A binder for this site on an mRNA interferase from Eubacteriales had to deal with two kinds of chemistry at close quarters. A short helical stretch displayed a valine, a glycine and two neighbouring phenylalanines, a surface that water solvates poorly. Beside it lay aspartates, asparagines, a lysine and an arginine, whose polar groups are costly to strip of water unless a partner offers something in return.

The target sequence was: MNNYKDVRRGDVCIADLGMDGIGCEQQGKRPVLILQNDVGNFFSPTVTIVPITSSLKKKDLPTHYVLQHADFMNRTSMLLAESVRTIDKRRLRRIIGHLDDMDMNGAEEAIEKQLGFTIPDAVEAP

The series of variants began from this helical minibinder of 92 residues: PSAELLRLREQVIDFLAELAAEGAPQEMLERMLELVFEQAGDREGAEKMRKDFRALGISDAASMRAFARKWLTRSKANSESAMRVFLSYALQ

A model of the two together, with the target as the first chain:
């Protein structure tokens, strides 16, 4: 098995996203939520993540979710579902916590908005 | 049970038994079987399976095969979609 970290869905990790980001891309070392299913987490060399920021700009956006129960975070922090990406596991540095079910549900709702999984009549207005 | 479900189940069982024959750590075998349960949404079954696995100390192909067949036949992990996801990654 090519496992750099024993990460699981719901884990929050420090990841090195690099310094070559363009525009609004997230970069540098920052916390990320592991969003990928655990079969993929076990077998795949890559992992799907959502960056987390302490910059609470535009916290009302439907693709943003302010973590409510993440006591392992030093500051109030927000998920940026619009910045979901897949990265090589070698970018992961350490696991710092795990989201409870409430925060995980909030993250999933934000991802649903980012990916267009909405009530059908809301989706019909392109 | 459908013929496709039987085929997928046997593939999962064979994969785990072969790894056990190759000396895979018990923790790895337990985790892999747990992944099928989790993918099927059967958290309760996963917990019961994990306790049973640890109590029995599964370490060879024959015992792994029997254990996996017991649990994959009698739980919500008996799921075509869960086994397909597992195999799609495991057989890469």
């Amino acid at each position: 098995m090519n496992n750099y970290k024993d990460v699981r869905r719901g884990d929050v990790c420090i990841a090195d996203l690099g310094m070559d980001g363009i525009g609004c891309e997230q970069q540098g070392k920052r916390p990320v939520l592991i969003l990928q299913n655990d079969v993929g987490n076990f077998f795949s060399p890559t992992v799907t993540i959502v960056p987390i920021t302490s910059s609470l700009k535009k916290k009302d956006l439907p693709t943003h979710y302010v973590l409510q129960h993440a006591d392992f975070m030093n500051r109030t922090s927000m998920l940026l579902a619009e910045s979901v990406r897949t990265i090589d596991k070698r970018r992961l540095r350490r696991i710092i916590g795990h989201l409870d079910d409430m925060d995980m549900n909030g993250a999933e709702e934000a991802i649903e908005k980012q990916l267009g999984f909405t009530i059908p009549d809301a989706v019909e207005a392109p | 049970p459908s013929a496709e479900l039987l085929r997928l189940r046997e593939q999962v069982i064979d994969f785990l038994a072969e790894l056990a024959a190759e000396g895979a750590p018990q923790e790895m075998l337990e985790r892999m079987l747990e992944l099928v349960f989790e993918q099927a949404g059967d958290r309760e079954g996963a917990e019961k399976m994990r306790k049973d696995f640890r109590a029995l100390g599964i370490s060879d192909a024959a015992s792994m095969r029997a254990f996996a067949r017991k649990w994959l036949t009698r739980s919500k992990a008996n799921s075509e979609s869960a086994m397909r996801v597992f195999l799609s990654y495991a057989l890469q």

All structures here were predicted, and every verdict on binding was computed from their interfaces rather than measured.

In the starting model, the binder met the target with its second and fifth helices. From helix 2, Met32 lay against the target's Phe42 and Phe43, Leu35 against Asp38, Val39 and Phe42, and Gln39 against Val39. Binder Arg31 formed a salt bridge with target Asp38, an acid that also had the binder's like-charged Glu38 nearby. From helix 5, Val85 touched the target's Val39, Phe86 and Ala90 touched Phe43, and Tyr89 stretched across Val39, Gly40 and Phe43. Each round altered the current lead, meaning the best design up to that point.

The first round combined M32A+F86W+A90I, and the variant scored below the starting design. Cut back to alanine, binder position 32 still reached the target's Phe42 but no longer Phe43. Trp86 added target Val39 to its contact with Phe43, and Ile90 stayed on Phe43. Elsewhere, binder Phe15 met Phe43 and Tyr89 met Asn37, while Val85 came away from Val39. Extra bulk on helix 5 may have been a poor substitute for the methionine, though the three effects could not be separated. The starting design was kept.

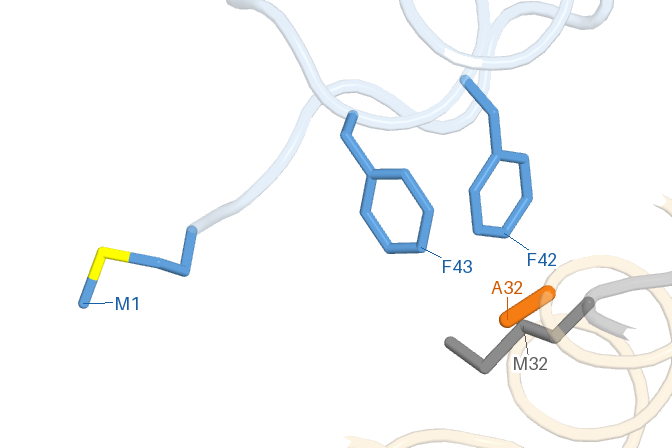
The M32A swap is shown beside target Phe42 and Phe43, with the old side chain in gray, the new one in orange and the target's residues in blue. In every panel, a dashed line is a polar contact in that particular model; a bond that most other predictions lack is treated as absent in the text.

With L19Q+M28D, the modelled interface improved. Binder position 19, on helix 1, had no stable contact with the target as either leucine or glutamine. On helix 2, Met28 had only grazed the target's Phe42, whereas Asp28 rested against that ring and formed a salt bridge with Lys5. Binder Phe15 also settled onto target Phe43. Trading a loosely engaged hydrophobic side chain for a complementary charge was a plausible source of the gain, but neither swap was tested alone. Both were carried forward in the current lead.

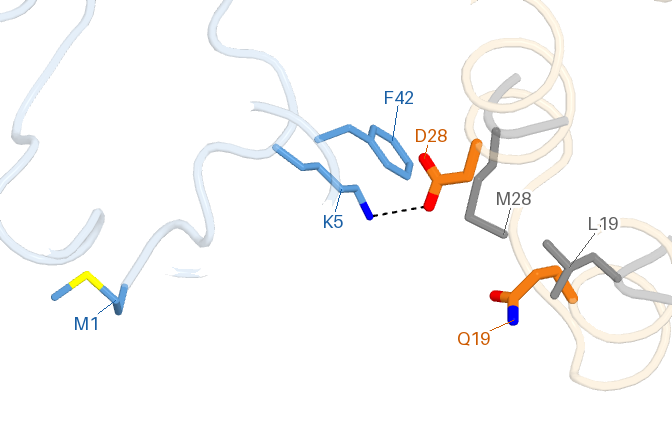
M28D and L19Q are shown with target Lys5 and Phe42.

The single swap L35R was predicted to impair binding severely. Binder Leu35 had sat in the middle of the helix 2 face, against the target's Asp38, Val39 and Phe42, and with arginine there the binder could not be placed on the target with confidence. The nearby aspartate might have seemed an inviting partner, but the position was probably too enclosed by nonpolar groups to house a long, charged side chain. Leucine stayed.

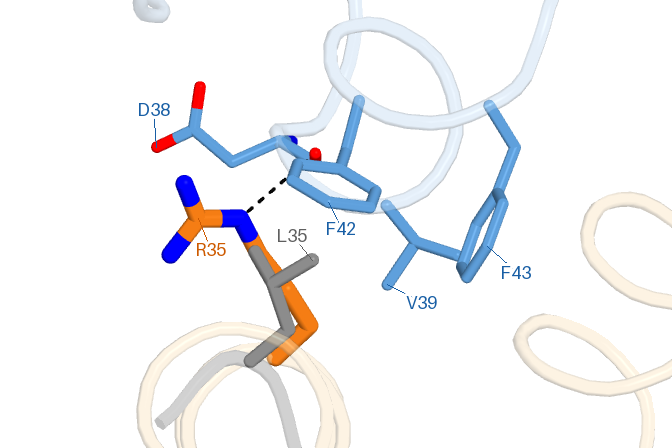
L35R is shown with target Asp38, Val39, Phe42 and Phe43.

Next came M32F+L35K+F86L, which scored far below the current lead. The three original side chains had together covered the target's Asp38, Val39, Phe42 and Phe43, and their replacements yielded no reliable model of the complex. Lysine at binder position 35 echoed the arginine result, making a buried charge the natural suspect, although reshaping the two residues on Phe43 could also have contributed. None of the swaps was retained.

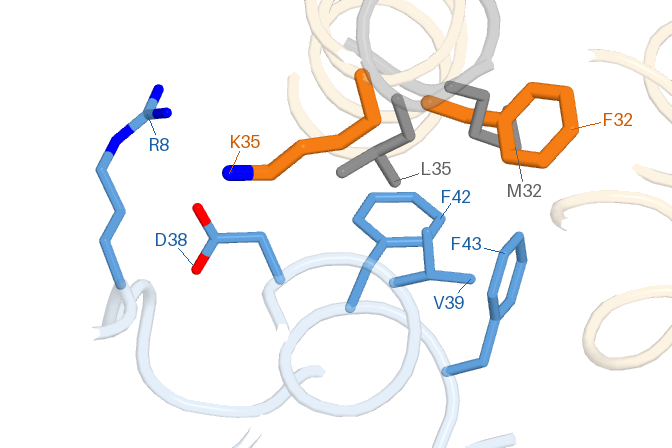
L35K and M32F are shown near target Arg8, Asp38, Val39, Phe42 and Phe43.

F15H, on helix 1, was expected to reduce affinity. Binder Phe15 had leaned on the target's Phe43, and His15 made no lasting contact. Histidine is aromatic too, but smaller and more polar, so it probably gained less from leaving water to meet a phenyl ring. Because this swap stood alone, it indicated that a residue outside the two main binding helices mattered, and Phe15 was kept.

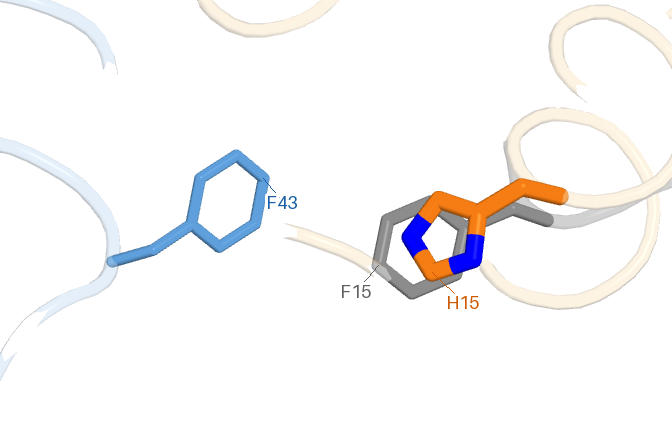
F15H is shown next to target Phe43.

The modelled interface deteriorated with R31Q. Binder Arg31 had paired with the target's Asp38 while lying against Phe42 and Arg8, despite sharing the latter's positive charge. Gln31 preserved only the contact with Phe42. The neutral amide removed any repulsion from Arg8, but the salt bridge and broader packing appeared to be worth more than that relief. Arginine remained in the current lead.

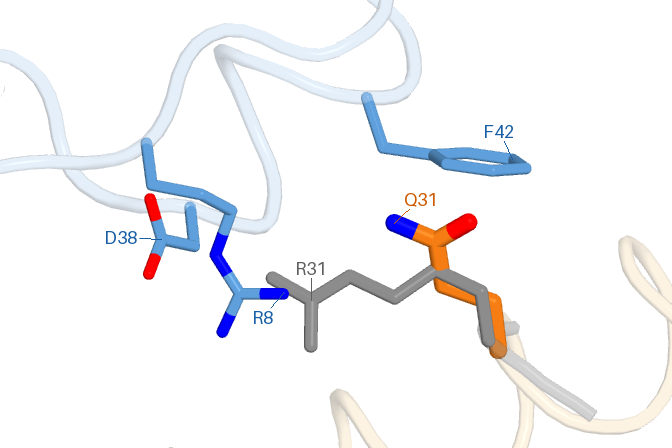
R31Q is shown with target Arg8, Asp38 and Phe42.

A round on helix 2, L35M+E38R+Q39I, was predicted to impair binding greatly. Binder Met35 touched the target's Val39, Phe42 and Phe43, giving up the leucine's contact with Asp38, and Ile39 lay on Val39 as glutamine had. Reversing the charge at binder position 38 ended the like-charge pairing with target Asp38, yet the new arginine found no steady partner. Meanwhile, binder Arg31 left Arg8 and Asp38 for a salt bridge with target Asp6, and Val85 lost Val39. The swaps seemed to have unsettled their neighbours, and all were discarded.

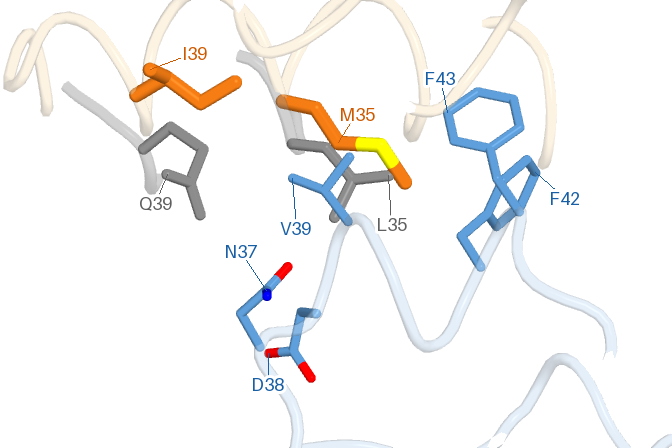
L35M and Q39I are shown with target Asn37, Asp38, Val39, Phe42 and Phe43.

The chemically conservative set D28E+L35I+E38D scored far below the current lead. Binder Glu28 held the salt bridge to target Lys5 but lost Phe42. Ile35, like methionine before it, touched Phe43 in place of target Asp38, and the binder's new Asp38 still sat near that target acid. These modest shifts did not fully explain so large a fall. Side-chain length and branching may have mattered even with charge and hydrophobicity preserved. The set was dropped.

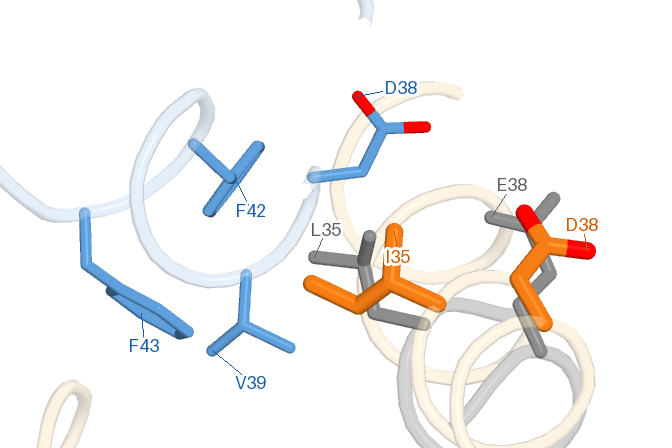
L35I and E38D are shown with the target's Asp38, Val39, Phe42 and Phe43.

For Q39M+F86I, the expectation was reduced affinity. Methionine at binder position 39 simply took over the glutamine's contact with target Val39. At position 86, phenylalanine had met the target's Phe43, whereas isoleucine met Val39 instead. Losing the contact between two aromatic rings was a reasonable explanation, though the paired swaps left it unproven. The current lead was unchanged.

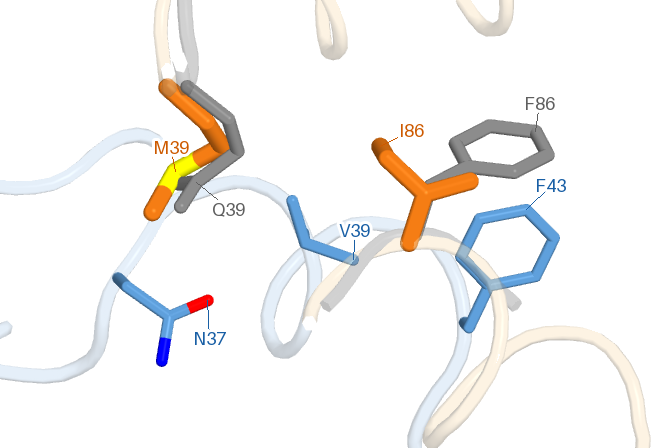
Q39M and F86I are shown with target Asn37, Val39 and Phe43.

When E22K+F67L+Y89E was tried, the modelled interface deteriorated. Binder positions 22 and 67 had no persistent contact with the target before or after. In the current lead, Tyr89 covered the target's Val39, Gly40 and Phe43 and made a hydrogen bond to Asn37. Glu89 kept the packing partners but lost the hydrogen bond, and it set a carboxylate on a largely nonpolar surface. That was the likeliest cost, although indirect effects of the other swaps could not be excluded. The variant was set aside.

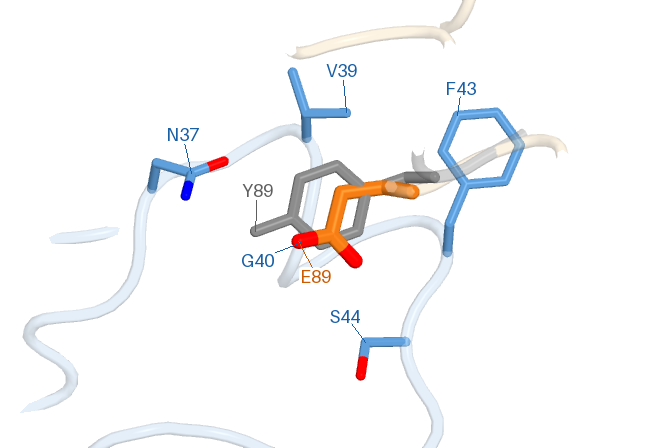
Y89E is shown with target Asn37, Val39, Gly40 and Phe43.

R31L+M32F+Y89S was expected to reduce affinity sharply. No trustworthy bound arrangement emerged, so only the former contacts could guide interpretation. Leucine could not reproduce binder Arg31's salt bridge to target Asp38, phenylalanine put a rigid ring where flexible Met32 had fitted against Phe42 and Phe43, and serine was probably too short to cover the surface under Tyr89. Both binding helices were altered at once, and none of the swaps went forward.

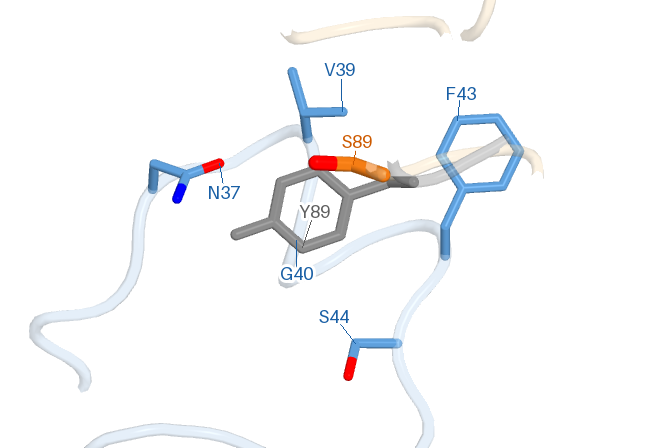
Y89S is shown with target Asn37, Val39, Gly40 and Phe43, the variant being superimposed on the earlier design's pose.

The pair R31K+F86Y scored below the current lead. Although still positive, binder Lys31 behaved as glutamine had, touching target Phe42 without the Asp38 salt bridge or the contact with Arg8. Tyr86 stayed on Phe43 and added target Val39, which binder Val85 relinquished, as had happened alongside Trp86. The contacts suggested that position 31 relied on arginine's reach and flat guanidinium group as well as its charge, but the tyrosine may have shared the blame. Neither swap was adopted.

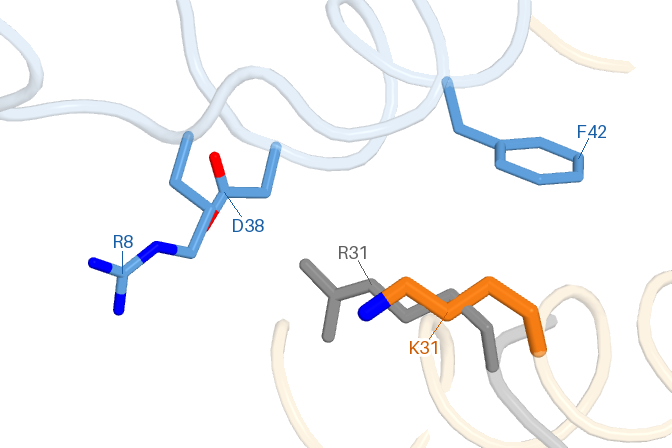
R31K is shown beside target Arg8, Asp38 and Phe42.

With R31F+M32Q, the modelled interface deteriorated markedly. Binder Phe31 lay against the target's Arg8 and Phe42, as arginine had, but could not form a salt bridge with Asp38. Gln32 still reached Phe42 and Phe43, now presenting a polar amide to the rings. The salt bridge between binder Asp28 and target Lys5 also disappeared. Keeping the same neighbours was apparently insufficient once the chemistry between them changed, and the current lead stood.

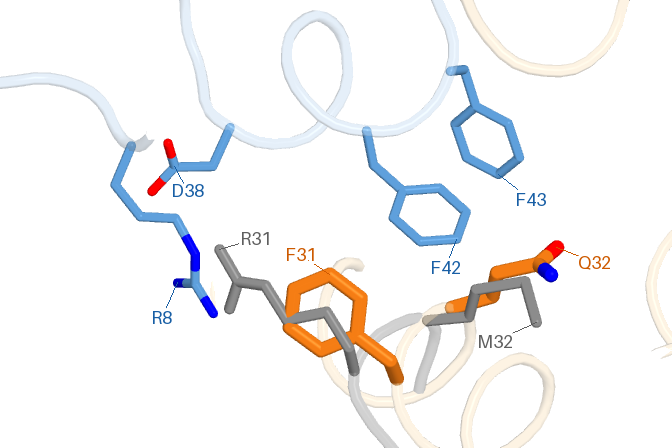
R31F and M32Q are shown with target Arg8, Asp38, Phe42 and Phe43.

The combination Q39Y+Y89L+A90I scored far below the current lead. Binder Gln39 had touched target Val39, Ala90 had touched Phe43, and Tyr89 had spanned both while bonding to Asn37. The variant's placement was too uncertain for new contacts to be read. Enlarging two residues while removing the tyrosine's ring and hydroxyl may have spoiled the fit, however hydrophobic the replacements were. These swaps were also left behind.

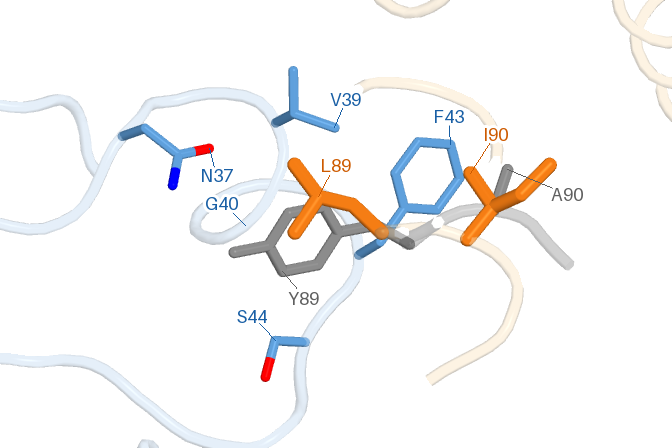
Y89L and A90I are shown with target Asn37, Val39, Gly40 and Phe43, the variant being overlaid on the earlier design's pose.

V85F, alone on helix 5, was predicted to improve binding. Binder Val85 had reached only the target's Val39, a contact that had slipped in several earlier variants. Phe85 retained it and extended to Asn37. The larger ring probably covered surface that valine was too short to reach, and this variant became the current lead.

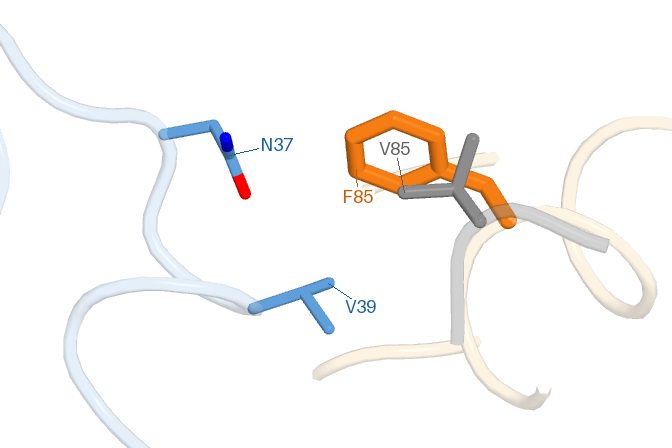
V85F is shown with target Asn37 and Val39.

E27K+A55K+A77G was expected to enhance affinity over that new lead. Binder Glu27, on helix 2, had lacked a regular partner, whereas Lys27 formed a salt bridge with target Asp6. Position 55 on helix 3 and position 77 in a loop made no steady contact in either form. The binder's adjacent Lys27 and Asp28 now complemented the target's Asp6 and Lys5. This charge match was the most direct explanation, though the round did not isolate it, and all three swaps were kept.

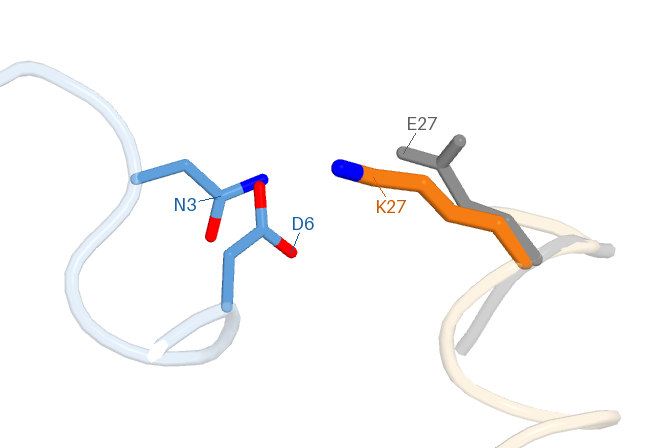
E27K is shown with target Asn3 and Asp6.

The best design overall thus carried L19Q+E27K+M28D+A55K+A77G+V85F. It scored far above the starting design, and its interface was predicted with confidence.

Its sequence was: PSAELLRLREQVIDFLAEQAAEGAPQKDLERMLELVFEQAGDREGAEKMRKDFRKLGISDAASMRAFARKWLTRSKGNSESAMRFFLSYALQ

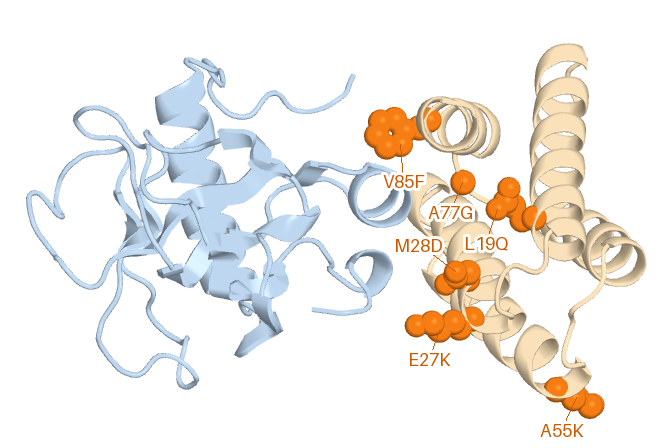
The whole final complex is shown with the target in pale blue, the binder in pale orange and the side chains that differ from the start as orange spheres.

Taken together, the predictions favored a closely fitted nonpolar cover for the target's Val39, Phe42 and Phe43. At its centre was binder Leu35, since every variant that replaced it fared far worse, although only arginine was tried alone. Single swaps supported phenylalanine at binder positions 15 and 85. Combined swaps pointed, less directly, to keeping Met32 across both target rings, Phe86 on Phe43, and Tyr89 with its hydrogen bond to Asn37.

Around that cover, the models preferred specifically placed charges: arginine at binder position 31 for target Asp38 and, on the evidence of grouped swaps, aspartate at 28 for Lys5 and lysine at 27 for Asp6. They argued against putting charged or more polar side chains on the hydrophobic patch, shrinking the aromatic residues that covered it, or assuming that a close chemical relative would fit equally well. Each predicted gain left the central residues intact and gave a lightly engaged position nearby a partner suited to its chemistry.